Designing a minibinder for a Pseudomonas DUF6957 protein

The surface this binder covers, on a DUF6957 domain-containing protein from Pseudomonas, is formed by a helix and the strands and loops beside it. Leucines, a phenylalanine, a valine and an isoleucine make a nonpolar patch, with several acidic side chains along its border. The binder is 68 residues long and lays its second helix across this surface.

Target sequence: MKKMIVTDAELLSNLLFGPGQPLGGSRLGDEELVRLASETFSEKPFCVVRHWMLLDVMLPQSMEKDIKAQGTQATILYAQVMVFDSRGMHQPGGSVLSSYQLEFDGCVFESKDTVFILAGRGSRKHASLPAVQALAAY

Starting binder sequence: NEEEEKEEEDELLEALMAILKALQRRLSESGDEEEREILTRIIDYLILALQLLRVRFRRRRREREAQQ

Predicted starting complex, target first:
């Protein structure tokens, strides 16, 4: 119990505060982002997020085959701040973790249920599966 | 039909890319700070619009294929 809790805290800390490749998201203001996304994705939920990171998850080969069979890739989005949620489940300042990537184009990250508009600066990192599991449980 | 629709989508994306490239070239040649600010805002807007449209078109294609 105690060793597992400490290990998860170390994995989470290394993931969140460790080095990553800096990336730029959209420089548009939140209102512009929401307007453009609303006009494009009227039938699919979207979120505008800030302080985001793309996590390339190191999966075992069998798991990677499974997610690719679903049409996805082993990349997920984590953001510390959800600025807007089109579903109206608004939690100002709340964090969000996506499912696996369906599409990624510049500042637009699509997962199965949600499109994420990446605002401002973010990063891209490799992540171990245990670190991602610790993040999801957090 | 699907082939005609895909051609129209591709033509739109190509036109937007051409406009974006022209604006980016204009920005690189501009020394006027006010003009540079205007161009930067337009470029940022077009980049996002292009990215959103590409994701939308790929989603529509996936949905059509899933209904076979």
């Amino acid at each position: 119990m105690k060793k597992m809790i400490v290990t998860d805290a170390e994995l989470l800390s290394n993931l969140l505060f460790g080095p990553g490749q800096p990336l730029g998201g959209s420089r548009l203001g939140d209102e512009e982002l929401v307007r453009l996304a609303s006009e494009t994705f009227s039938e699919k939920p979207f979120c505008v997020v800030r302080h985001w990171m793309l996590l390339d998850v190191m999966l075992p080969q069998s798991m990677e085959k499974d997610i690719k069979a679903q049409g996805t890739q082993a990349t997920i989005l984590y953001a510390q701040v959800m600025v807007f949620d089109s579903r109206g489940m608004h939690q100002p300042g709340g964090s969000v973790l996506s499912s696996y990537q369906l599409e990624f184009d510049g500042c637009v990250f699509e997962s199965k249920d949600t499109v994420f508009i990446l605002a401002g600066r973010g990063s891209r990192k490799h992540a171990s599966l245990p670190a991602v599991q610790a993040l999801a449980a957090y | 039909n699907e082939e005609e629709e895909k051609e129209e989508e591709d033509e739109l994306l190509e036109a937007l890319m051409a406009i974006l490239k022209a604006l980016q070239r204009r920005l690189s040649e501009s020394g006027d700070e006010e003009e540079r600010e205007i161009l930067t805002r337009i470029i940022d807007y077009l980049i996002l619009a292009l990215q959103l449209l590409r994701v939308r078109f790929r989603r529509r294609r996936r949905e059509r294929e899933a209904q076979q």

All structures and outcomes here are computed, so each verdict reflects a predicted interface and not a measured affinity. Each design makes one substitution in the binder's second helix and is compared with the working design, meaning the best one so far.

1. What does Q51V do where the binder meets the target's strands? Prediction: it scores below the starting design. Binder Gln51 rests against target Asp105 and Gly106 and hydrogen-bonds to the backbone of Cys107. Valine touches Asp105 and Val108, but its side chain has no polar group to make that bond. The missing bond is a plausible cause, although salt bridges also shift: binder Arg58 loses one to target Glu103, while binder Arg59 gains one to Glu110.

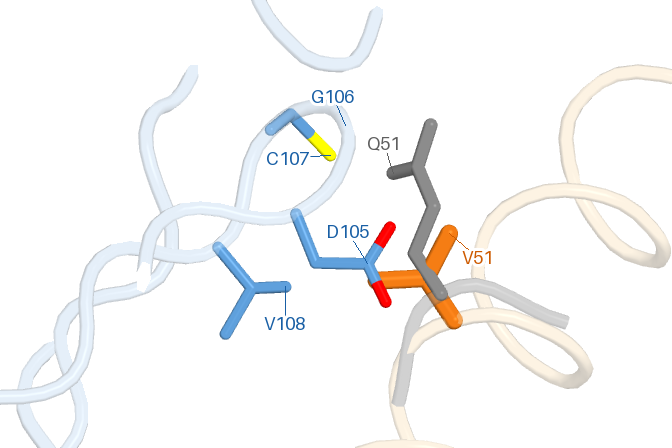
Q51V, with the old side chain in gray, the new one in orange, and target Asp105, Gly106, Cys107 and Val108 in blue. Here and below, any dashes link polar atoms that lie close in one sampled model; the text counts only contacts that most of the models share.

2. How does L52G fare over the nonpolar patch? Prediction: it is computed to be strongly unfavorable. Binder Leu52 sits among target Leu36, Thr40, Phe41 and Val108, and with glycine there the binder cannot be placed reliably. Removing the side chain probably leaves the patch uncovered, and glycine's flexibility may also weaken the helix.

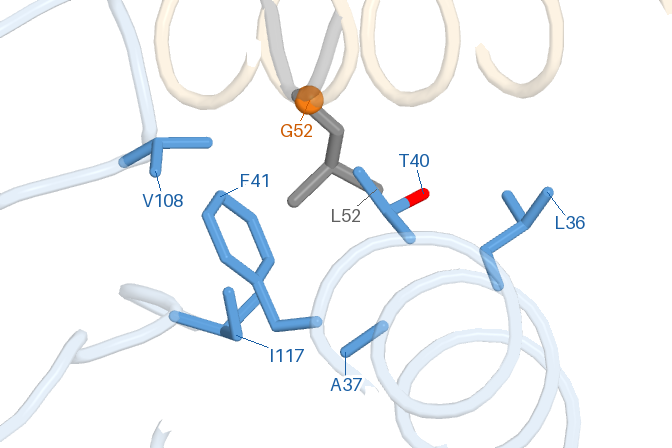
L52G laid onto the earlier design's pose, with target Leu36, Thr40, Phe41 and Val108.

3. What happens with R56K, which trades one positive side chain for another? Prediction: it scores above the starting design and becomes the working design. Binder Arg56 lies against target Thr40 and Phe41. Lysine keeps those contacts and adds a hydrogen bond to the backbone of Thr40, at the end of the target's helix. Backbone carbonyls at a helix end often have room for another partner, so this bond may explain the gain, which comes despite a lost salt bridge between binder Arg59 and target Glu43.

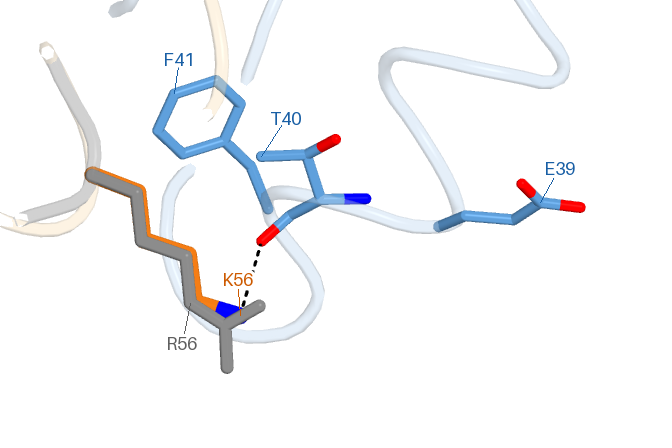
R56K beside target Glu39, Thr40 and Phe41.

4. How does a polar ring, Q51H, compare with glutamine? Prediction: it scores about level with the working design, which keeps Gln51. Histidine still touches target Asp105 and Gly106, adds Val108, and hydrogen-bonds to Asp105 in place of the Cys107 backbone. Farther away, binder Arg41 gains a salt bridge to target Glu32. One hydrogen bond may be standing in for another, something valine could not offer.

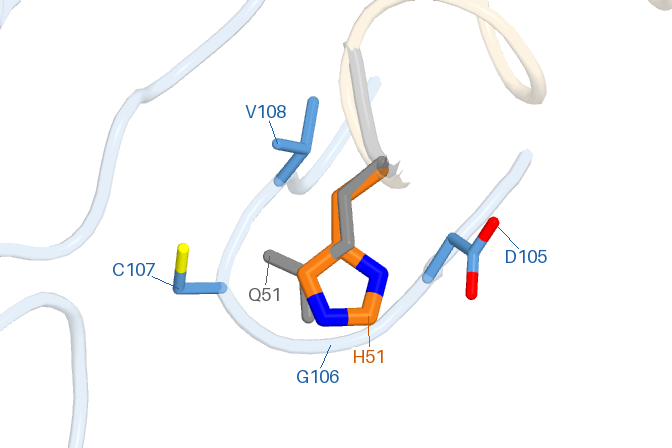
Q51H with target Asp105, Gly106, Cys107 and Val108.

5. What is the effect of L52K? Prediction: the design scores far below the working design. Leucine's fit against target Leu36, Thr40, Phe41 and Val108 gives way to a complex with no dependable arrangement. Lysine has a long hydrocarbon stem, but its charged tip is probably costly to bury among these mostly nonpolar neighbors.

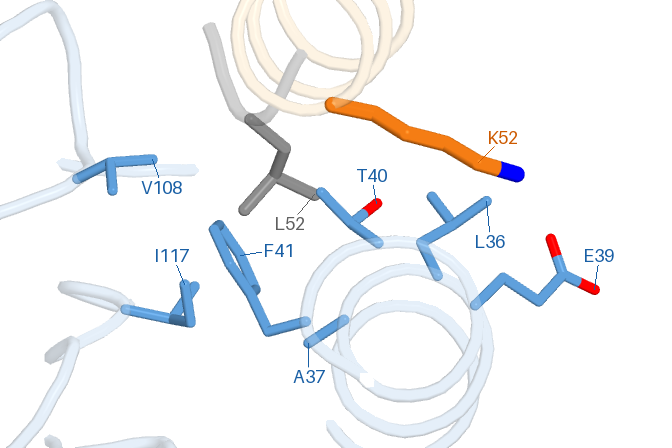
L52K near target Leu36, Thr40, Phe41 and Val108.

6. What about L52M at the same position? Prediction: it is computed to be favorable, and it joins R56K in the working design. Methionine keeps leucine's contacts with target Leu36, Thr40 and Phe41, gives up Val108, and reaches Ala37 and Ile117. Binder Leu48 now meets target Ile117 too, while binder Lys56 loses touch with Phe41. The longer, flexible nonpolar chain seems to follow the shape of this patch more closely.

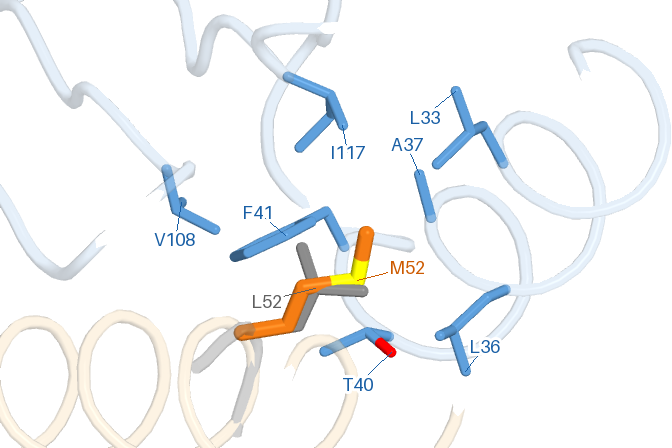
L52M among target Leu36, Ala37, Thr40, Phe41, Val108 and Ile117.

7. What does E65A do near the binder's C-terminus? Prediction: it is computed to be roughly neutral and is not carried forward. Neither glutamate nor alanine makes a lasting contact with the target from here. Both suit a helix, so the interface probably has little to gain or lose.

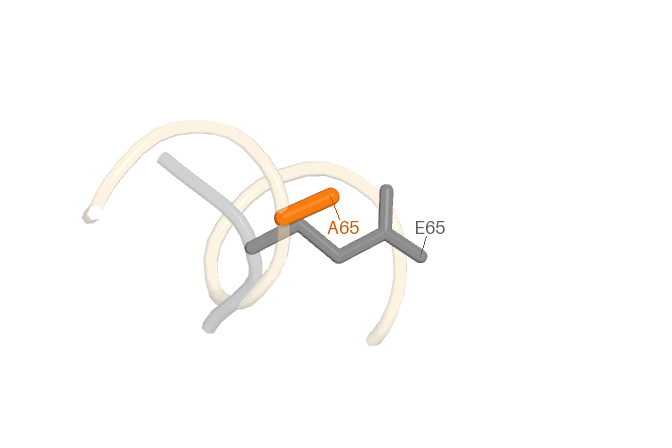
E65A, with no target residue close enough to be drawn.

8. How does the interface respond to the charge reversal R62E? Prediction: the substitution is computed to be strongly unfavorable. Binder Arg62 forms salt bridges with target Glu103 and Glu110, though it also lies near the positive Lys44. Glutamate loses those bridges and puts its own negative charge close to Glu103. Binder Val55 also shifts, losing target Phe41 and gaining Glu103. Turning attraction into repulsion is the likely main cost.

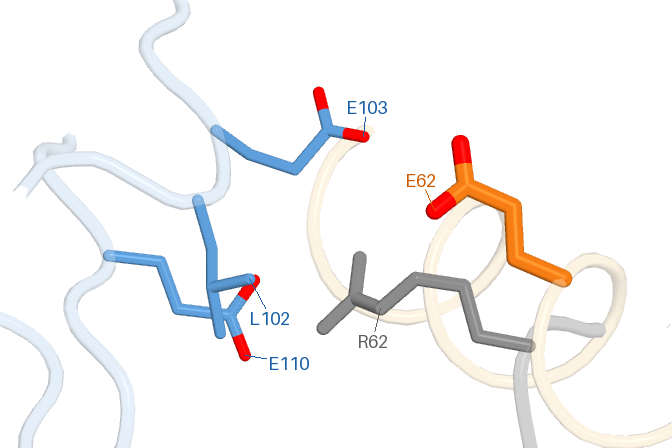
R62E with target Leu102, Glu103 and Glu110.

9. What comes of Q51K, which places a positive charge by target Asp105? Prediction: it scores below the working design. Lysine stays against target Asp105 and Gly106, but it loses glutamine's bond to the Cys107 backbone and forms no salt bridge in return. Binder Leu48 also parts from target Ile117, and binder Arg59 from target Lys44. Being near an opposite charge apparently does not replace a well-placed hydrogen bond.

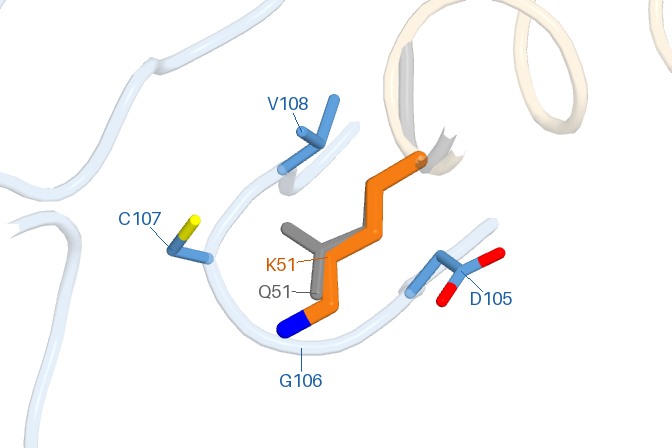
Q51K beside target Asp105, Gly106, Cys107 and Val108.

10. How does L48M fare, one helical turn from binder Met52? Prediction: it scores about the same as the working design, so Leu48 stays. Leucine touches target Leu28, Leu36 and Ile117, and methionine keeps these while adding Leu33 and Cys107. The contacts do not explain why this wider reach brings no benefit.

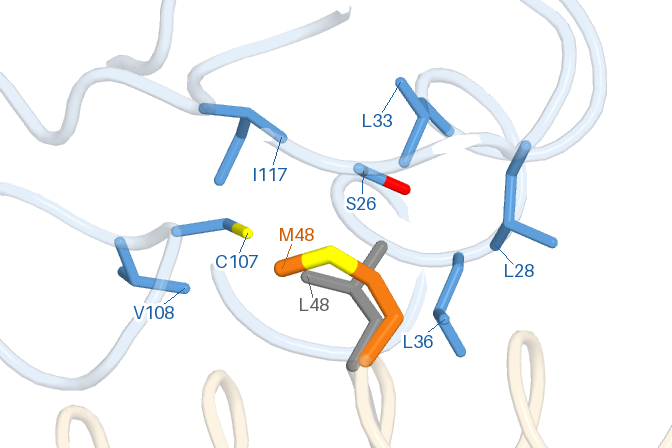
L48M among target Leu28, Leu33, Leu36, Cys107 and Ile117.

11. What happens when R54M swaps a long charged side chain for a long neutral one? Prediction: it scores far below the working design. Binder Arg54 leans on target Asp105 and forms a salt bridge with it, whereas the methionine design has no trustworthy position on the target. Methionine cannot pair with a carboxylate, which suggests that the charge here helps hold the binder in place.

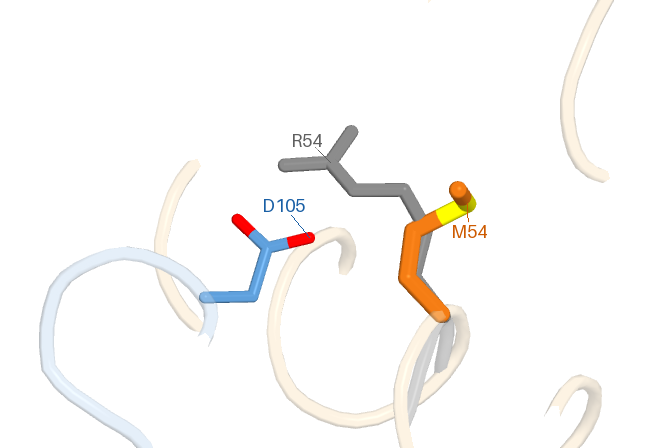
R54M next to target Asp105.

12. How does a branched side chain, M52I, compare with methionine? Prediction: it is computed to be strongly unfavorable. Isoleucine touches the same target residues: Leu36, Ala37, Thr40, Phe41 and Ile117. Nearby, binder Leu48 trades target Ile117 for Leu33, and binder Asp44 comes against target Arg27. These small changes do not account for so large a drop. One possibility is that isoleucine, which branches right beside the backbone, cannot settle into the patch as leucine and methionine do.

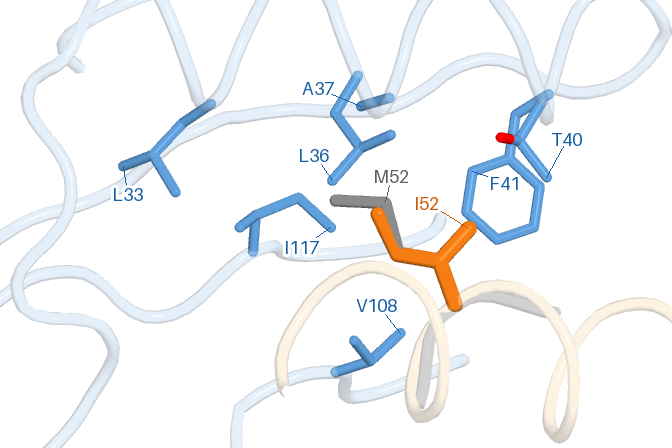
M52I among target Leu36, Ala37, Thr40, Phe41 and Ile117.

13. What does R41H do at the edge of the interface? Prediction: it scores above the working design and is carried forward with L52M/R56K. Binder Arg41 only grazes target Leu28, while histidine makes a hydrogen bond to Glu32 on the target's helix. The shorter, less flexible side chain may present its donor at a better distance, turning a marginal position into a useful one.

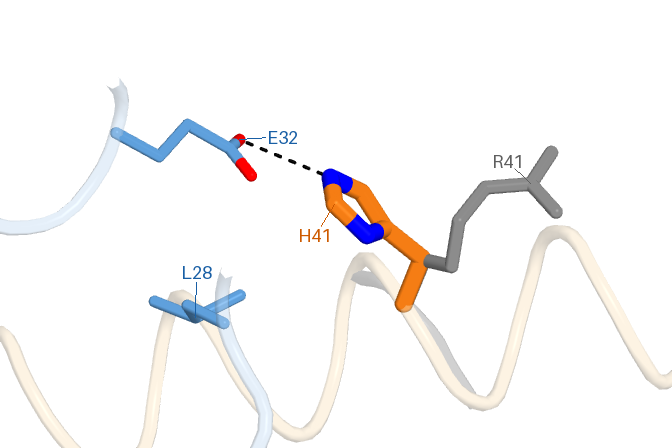
R41H with target Leu28 and Glu32.

14. What is the effect of an aromatic ring, introduced by V55F? Prediction: the design scores far below the working design. Binder Val55 nestles among target Phe41, Glu103, Val108 and Glu110. Phenylalanine keeps these and adds Phe104 and Asp105, but binder Gln51 and Arg54 no longer pack against Asp105. Binder Arg62 also loses target Leu102, and binder Arg59 ends up near the like charge of target Lys44. The ring probably crowds the site and displaces its neighbors.

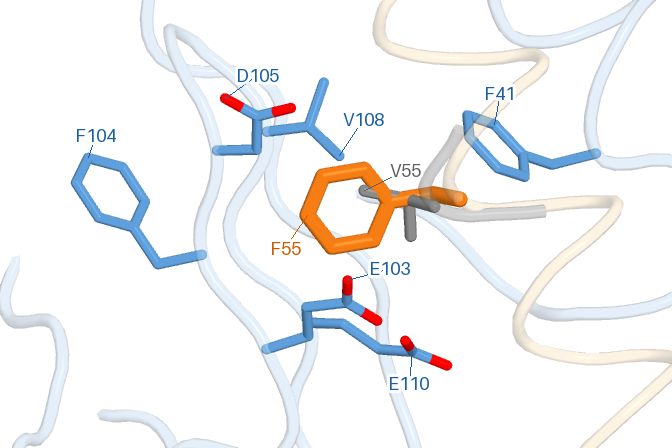
V55F with target Phe41, Glu103, Phe104, Asp105, Val108 and Glu110.

15. What follows when R62G removes a positive charge near target Lys44? Prediction: it is computed to be unfavorable. Glycine makes no stable contact, so arginine's salt bridges to target Glu103 and Glu110 disappear along with its packing against Leu102. Binder Val55 also loses target Phe41. The bridges seem to outweigh any repulsion from Lys44, and the milder drop than with R62E fits the fact that glycine adds no negative charge.

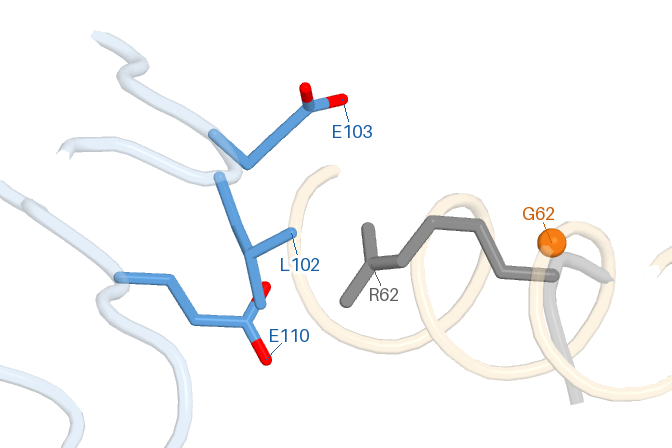
R62G near target Leu102, Glu103 and Glu110.

16. How does Q51L fare, with a nonpolar side chain close to glutamine's size? Prediction: it is computed to be strongly unfavorable. Like valine, leucine touches target Asp105 and Val108 while giving up Gly106 and the bond to the Cys107 backbone. Binder Arg54 also stops packing against Asp105, and binder Arg62 loses target Leu102 and its salt bridge to Glu103. Every substitution here that lacks a hydrogen bond scores below glutamine, which points to that bond as the useful feature.

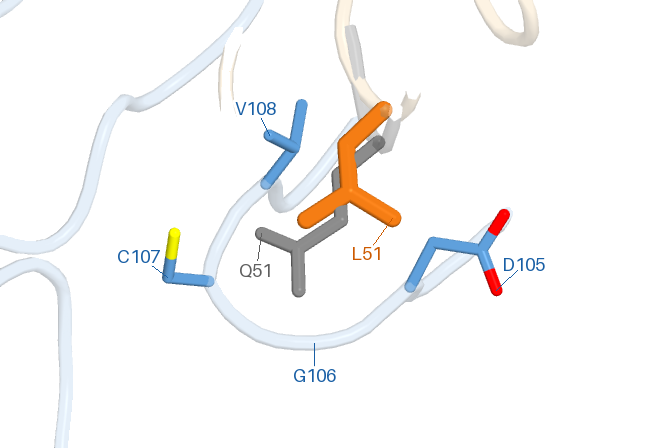
Q51L beside target Asp105, Gly106, Cys107 and Val108.

17. What does shortening a side chain with L48A do? Prediction: it scores about level with the working design, which is left unchanged. Where leucine presses against target Leu28, Leu36 and Ile117, alanine only brushes Ser26, Leu28, Leu33, Leu36 and Cys107. Binder Met52 gains target Val108, perhaps in compensation, while binder Arg54 loses its packing against target Asp105. Taken with L48M, this suggests that side chain size matters little here.

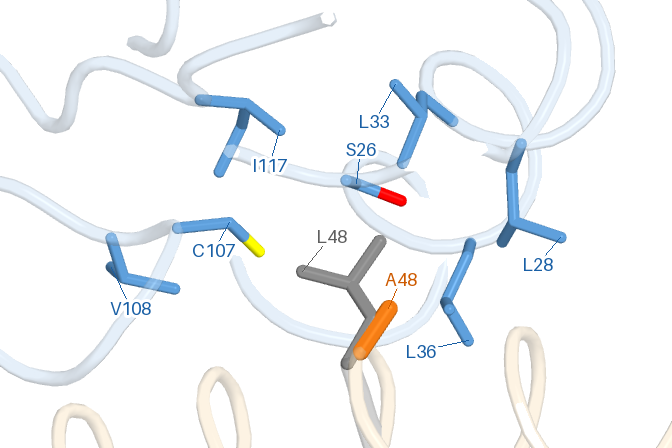
L48A among target Ser26, Leu28, Leu33, Leu36, Cys107 and Ile117.

The best design overall is R41H/L52M/R56K. It scores far above the starting design, and its interface is predicted with confidence.

Final binder sequence: NEEEEKEEEDELLEALMAILKALQRRLSESGDEEEREILTHIIDYLILALQMLRVKFRRRRREREAQQ

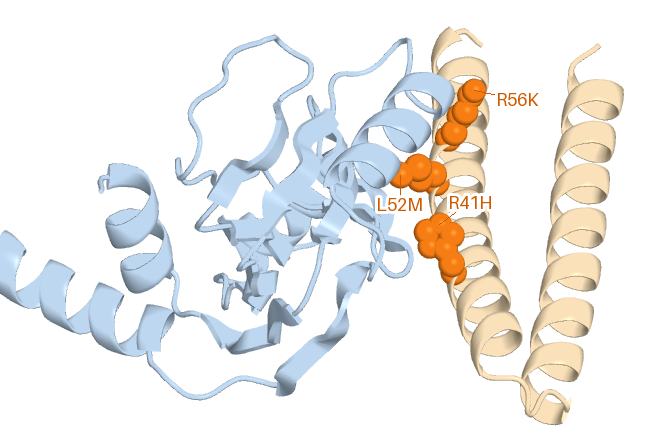
The whole final complex, with the target in pale blue, the binder in pale orange, and the R41H/L52M/R56K side chains as orange spheres.

Against this target, the predictions favor a helix with a nonpolar center and polar partners around it. At binder position 52, methionine does best against target Leu36, Ala37, Thr40, Phe41 and Ile117, with leucine next. Beside it, position 55 favors compact valine over phenylalanine. Position 48 accepts alanine, leucine or methionine, and position 65, away from the target, takes alanine as readily as glutamate.

Along the acidic border, the predictions favor binder Arg54 facing target Asp105 and binder Arg62 facing Glu103 and Glu110. Binder Arg58 also forms salt bridges there, though no substitution tests it. Hydrogen bonds appear to matter at binder position 51 (glutamine to the target's Cys107 backbone, or histidine to Asp105), position 41 (histidine to target Glu32) and position 56 (lysine to the target's Thr40 backbone). The choices computed to be unfavorable, and so the ones to avoid, are glycine, lysine or isoleucine at 52, a bulky ring at 55, side chains that make no hydrogen bond at 51, and loss of the positive charge at 54 or 62.